Side-chain replacements in a nanobody directed at 8-oxo-dGTP diphosphatase

The target is 8-oxo-dGTP diphosphatase from Peptoniphilaceae: MSEMRRIYDENFNYQGYMKERSQPLAPEEYYVVAGVMVVSRGKLLITKRAAGKTFEHQWEFTMGSVVGEETPLEGALRELSEEVGISVTKNDVDLLGTLKEEQKHSKIFLLVKDVDKITMQASEVEDYRFVGKEELENMLARGEFAPPMAARIKTYLPKIGDKLSD

The starting nanobody, numbered sequentially rather than by an antibody scheme, is: QVQLQESGGGLVQPGGSLRLSCAASGFTINDYEMYWVRQAPEKGLEWVSTIGEGTDRGYYKDSVKGRFTVSRDNAKNTLYLQMNSLKPEDAAQYYCATFDIGPDTIIYYRGQGTQVTVSS

All structures and effects on binding described here are computed, not measured.

The first variant, Glu53Pro, replaces a CDR2 residue that has no lasting contact with the target. It is predicted to strengthen binding and becomes the parent, the design on which further replacements are made. Proline makes no lasting contact either, so the interface does not explain the gain.

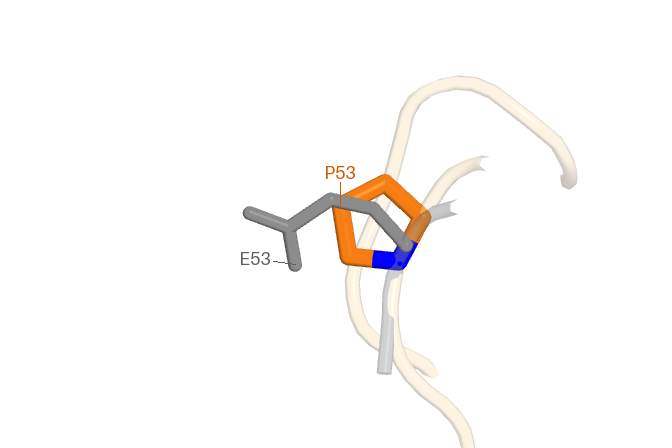
Glu53Pro, with no target residue near enough to draw; close-ups show old side chains in gray, new ones in orange and target residues in blue. These views use one predicted model apiece and draw its polar contacts as dashes; only those that persist from model to model count as bonds in the text.

Glu33Asp/Asp104Thr alters a CDR1 residue salt-bridged to target Lys154 and a CDR3 residue whose backbone hydrogen-bonds to that of target Lys100. Computed binding goes up, and both replacements are carried forward. Both interactions persist, leaving it unclear whether the shorter acid or the loss of charge in CDR3 is responsible.

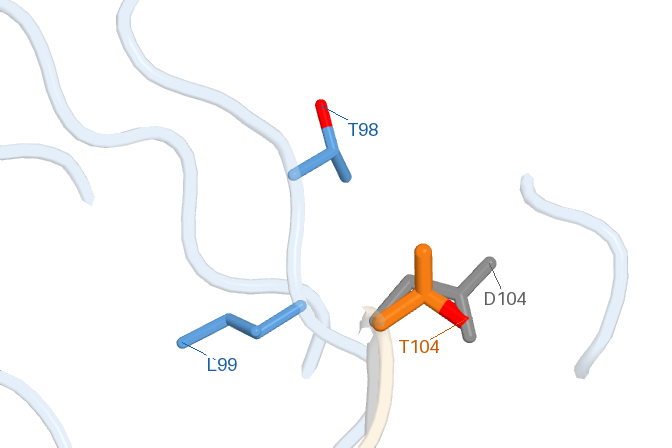
Asp104Thr beside target Thr98 and Leu99.

Phe99Tyr adds a hydroxyl to a CDR3 ring resting on target Pro147, Pro148 and Ala151. Predicted affinity is essentially unchanged, and the parent is kept. Tyrosine covers the same residues, suggesting that the ring is what this nonpolar helical patch needs.

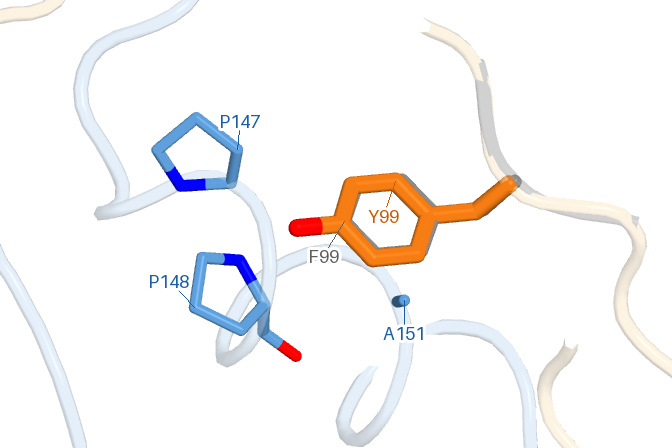
Phe99Tyr with target Pro147, Pro148 and Ala151.

Tyr59Gln/Ile106Asp changes two loops. In CDR2, Tyr59 lies against target Ala141 and Arg142; in CDR3, Ile106 touches target Leu99, Glu101, Ala151 and Arg152 and pairs its backbone with that of Lys100. The variant comes out far behind in the prediction. It cannot be placed reliably on the target. Losing two largely nonpolar side chains is a plausible cause, though their effects cannot be separated.

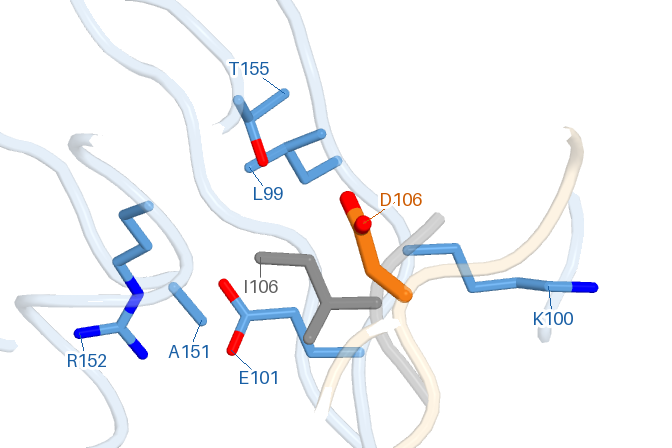
Ile106Asp, superposed on the parent's pose, near target Leu99, Glu101, Ala151 and Arg152.

Tyr59Asn alone removes the ring that meets target Ala141 and Arg142. This is expected to reduce affinity sharply. Asparagine hydrogen-bonds to the Ala141 backbone and still touches Arg142, but a small polar contact apparently cannot replace a broad aromatic surface.

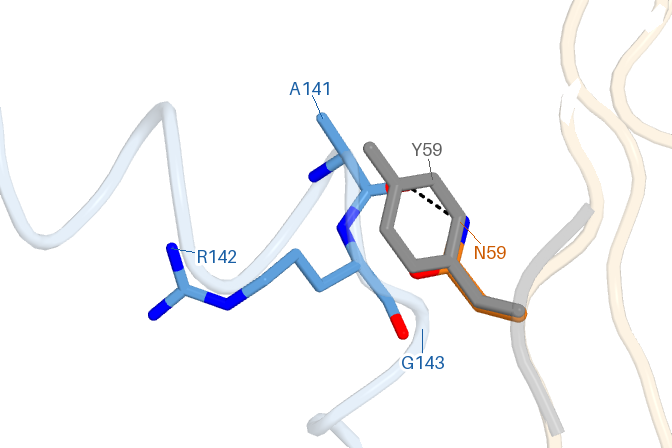
Tyr59Asn with target Ala141, Arg142 and Gly143.

Gly102Val places a branched side chain at a CDR3 position that only grazes target Thr155. Predicted affinity is lower. Valine finds no stable partner, binder Ile101 loses contact with target Lys154, and framework Glu46 comes near the like-charged target Glu56. The loop may depend on glycine's small size or backbone freedom.

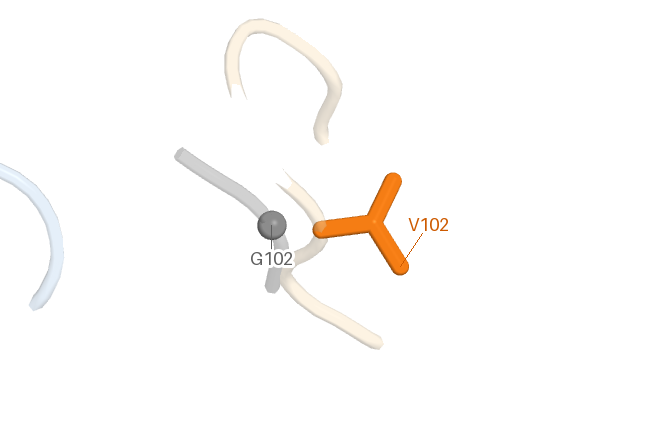
Gly102Val, with no target residue within drawing range.

In Ile101Leu/Ile106Trp, the first CDR3 isoleucine normally rests on target Ala151, Lys154 and Thr155, while the second spans the target's Leu99 strand and Ala151 helix. Computed binding goes down steeply. No dependable binding arrangement emerges; tryptophan may be too bulky for the site, although leucine could also contribute.

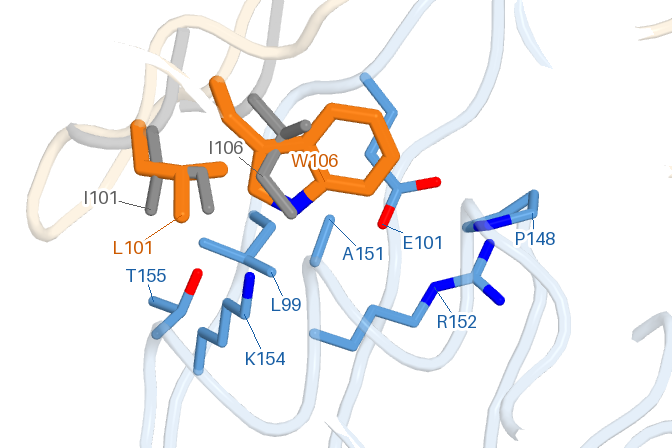
Ile101Leu/Ile106Trp with target residues including Leu99, Ala151, Lys154 and Thr155.

Asp33Tyr/Thr104Ile replaces the acid paired with target Lys154 and the residue backbone-bonded to target Lys100. The pair is predicted to weaken binding greatly. Ile104 preserves the backbone bond, whereas Tyr33 leans on target Ala141 and Lys154 without a salt bridge. Losing a polar bond to the lysine may matter, but neither replacement is tested alone.

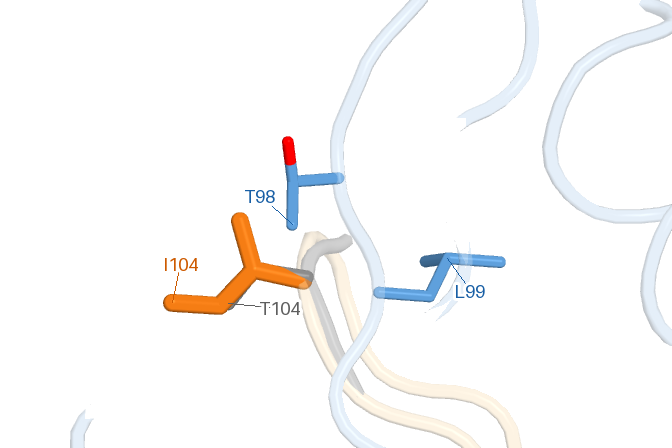
Thr104Ile beside target Thr98 and Leu99.

Gly102Glu/Ile106Leu changes the glycine near target Thr155 and moves the branch point of the side chain lying between the target's strand and helix. It comes out behind the parent in the prediction. The new glutamate only brushes target Leu99 and Thr155, and leucine retains isoleucine's contacts except for target Arg152. A poorer fit, a less flexible loop or both could be responsible.

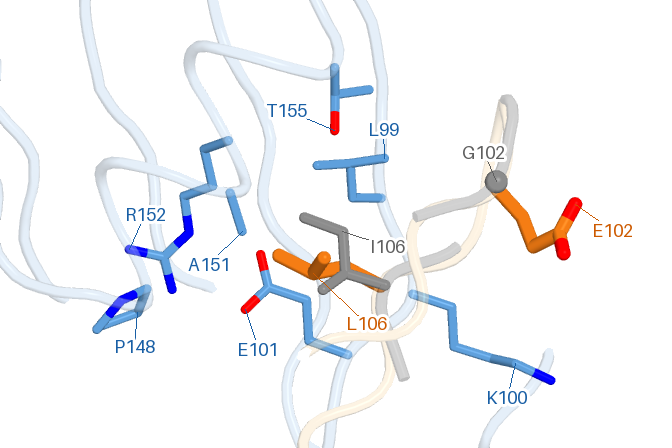
Gly102Glu/Ile106Leu with target residues including Leu99, Glu101, Arg152 and Thr155.

Tyr59Ala/Thr105Asp removes the ring over target Ala141 and Arg142 and replaces a CDR3 threonine lying against target Lys100. Predicted affinity is much lower. The modelled complex is too uncertain to assign contacts. The result fits a need for Tyr59, without excluding a cost from the aspartate.

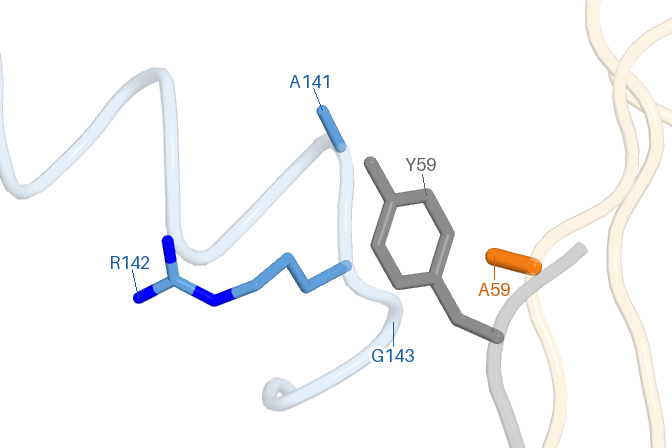
Tyr59Ala with target Ala141, Arg142 and Gly143.

Gly102Ala/Ile106Val adds a methyl group near target Thr155 and shortens the side chain that reaches target Leu99, Glu101, Ala151 and Arg152. Computed binding falls a long way. Ala102 still skims Thr155, and Val106 keeps the backbone bond, but of isoleucine's packing partners only Glu101 remains. Valine probably underfills the site, though the alanine may add to the loss.

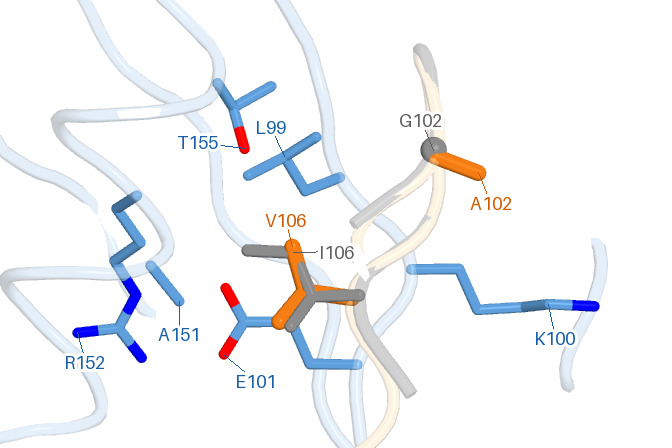
Gly102Ala/Ile106Val with target residues including Leu99, Glu101, Ala151 and Thr155.

Asp33Gln/Tyr108Leu exchanges the salt-bridge partner of target Lys154 for a longer, neutral amide and replaces a CDR3 tyrosine in marginal contact with target Glu102. The combination is expected to enhance affinity and becomes the parent. Gln33 hydrogen-bonds to Lys154 and to the backbone of target Leu140 and Ala141, while Leu108 remains peripheral. This wider network is the likelier explanation, although no variant isolates it.

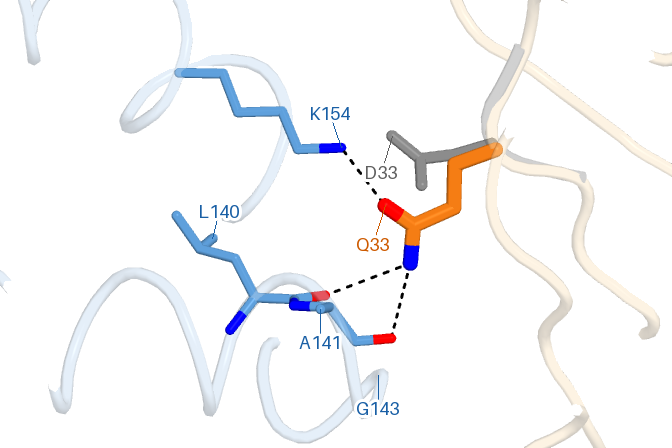
Asp33Gln with target Leu140, Ala141, Gly143 and Lys154.

Thr104Ile/Ile106Arg replaces both residues that pair with the backbone of target Lys100. It comes out far behind in the prediction. The nanobody shifts and both backbone bonds disappear, although Arg106 lies along target Leu99, Lys100 and Glu101. Binder Gln33 loses its bond to target Lys154, and binder Ile101 leaves target Ala151 and Lys154. A long, charged side chain may not fit at 106, but Thr104Ile has also appeared only in variants predicted to be much weaker.

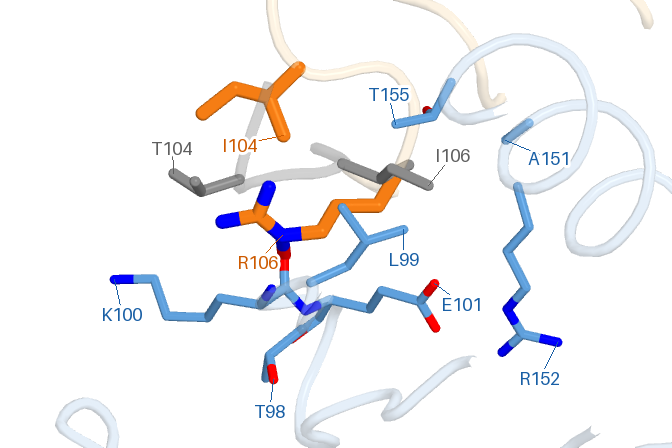
Thr104Ile/Ile106Arg with target Thr98 to Glu101, Ala151, Arg152 and Thr155.

Tyr35Leu substitutes an aliphatic side chain for the CDR1 ring against target Pro147. It is predicted to weaken binding substantially. Leucine still touches Pro147, and framework Trp47 gains contact with target Phe55, so the contacts alone do not explain the loss. A flat aromatic face may simply suit proline better.

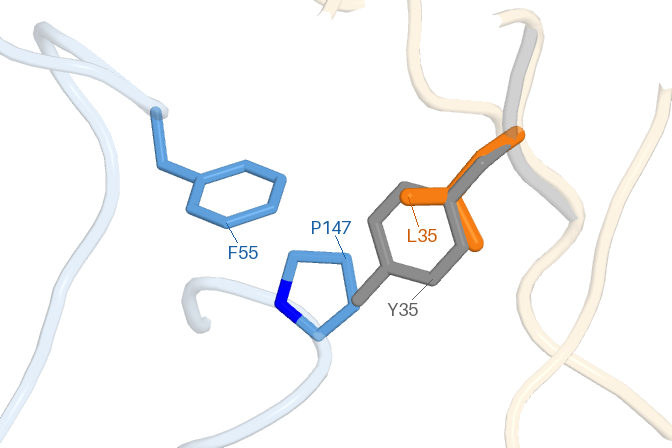
Tyr35Leu near target Phe55 and Pro147, with the parent superposed on the new pose.

Tyr59Arg/Thr105Leu changes the ring on target Ala141 and Arg142 together with the threonine on target Lys100. Predicted affinity is far lower. Leu105 maintains its contact, but Arg59 moves to target Glu144, and framework Trp47 parts from target Gly143. Leaving the tyrosine's patch is the more evident cause, though the two effects are not resolved.

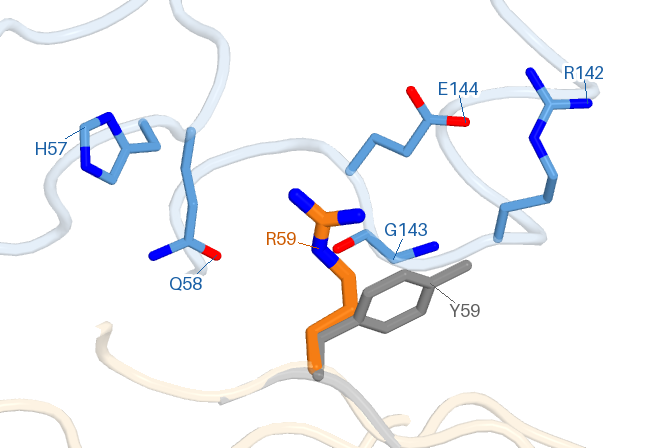
Tyr59Arg near target Arg142, Gly143 and Glu144, with the parent superposed on the new pose.

Phe99Ile/Ile106Asn removes the ring covering target Pro147, Pro148 and Ala151 and makes the residue between strand and helix polar. Computed binding goes down markedly. Ile99 no longer reaches Pro148, and Asn106 keeps only its backbone bond and contact with Ala151. Thinner nonpolar packing at either or both sites probably accounts for this.

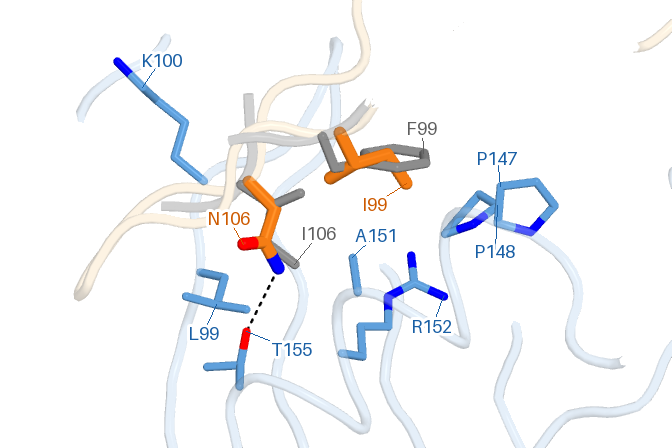
Phe99Ile/Ile106Asn with target residues including Leu99, Pro147, Pro148 and Ala151.

Gly102Asp introduces an acid where glycine lightly meets target Thr155. A large reduction in affinity is expected. Aspartate has no persistent contact, and although binder Thr105 gains a hydrogen bond to the target Lys100 backbone, binder Ile101 loses target Ala151, Lys154 and Thr155. As with valine, the cost seems to arise through the neighboring isoleucine.

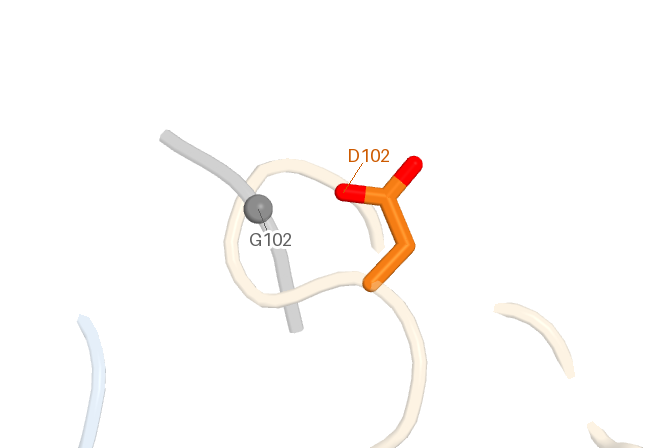
Gly102Asp, with the parent superposed on the new pose and no target residue near enough to draw.

The best design in the series is Glu33Gln/Glu53Pro/Asp104Thr/Tyr108Leu relative to the start. Its predicted affinity is much higher, and its interface is modelled with confidence. Its sequence is: QVQLQESGGGLVQPGGSLRLSCAASGFTINDYQMYWVRQAPEKGLEWVSTIGPGTDRGYYKDSVKGRFTVSRDNAKNTLYLQMNSLKPEDAAQYYCATFDIGPTTIILYRGQGTQVTVSS

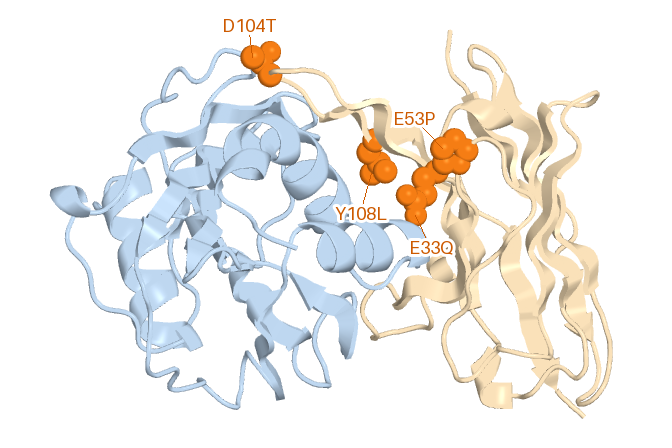
The final complex, with the target in pale blue, the nanobody in pale orange and side chains that differ from the start as orange spheres.

Against this target, the predictions favor a CDR3 that pairs its backbone with target Lys100 through positions 104 and 106 while laying nonpolar side chains on the adjacent helix. Isoleucine appears best suited to binder position 106, although every alternative was accompanied by a second replacement. Binder Ile101 covers target Ala151, Lys154 and Thr155, apparently helped by glycine at 102. Aromatic residues are preferred at binder positions 35 and 99, around target Pro147, with phenylalanine and tyrosine about equal at 99, and tyrosine is preferred at 59, over target Ala141 and Arg142.

Binder position 33 appears to need a polar partner for target Lys154, and glutamine there also reaches the target backbone. Framework Leu45 and Trp47, never varied, complete the interface at target Phe55, Gln58 and Gly143. The favored binder also carries Pro53, Thr104 and Leu108, for which the contacts show no clear advantage. The predictions argue against removing the aromatic rings at 35, 59 and 99, adding a side chain at 102, or changing the size, shape or polarity of Ile106.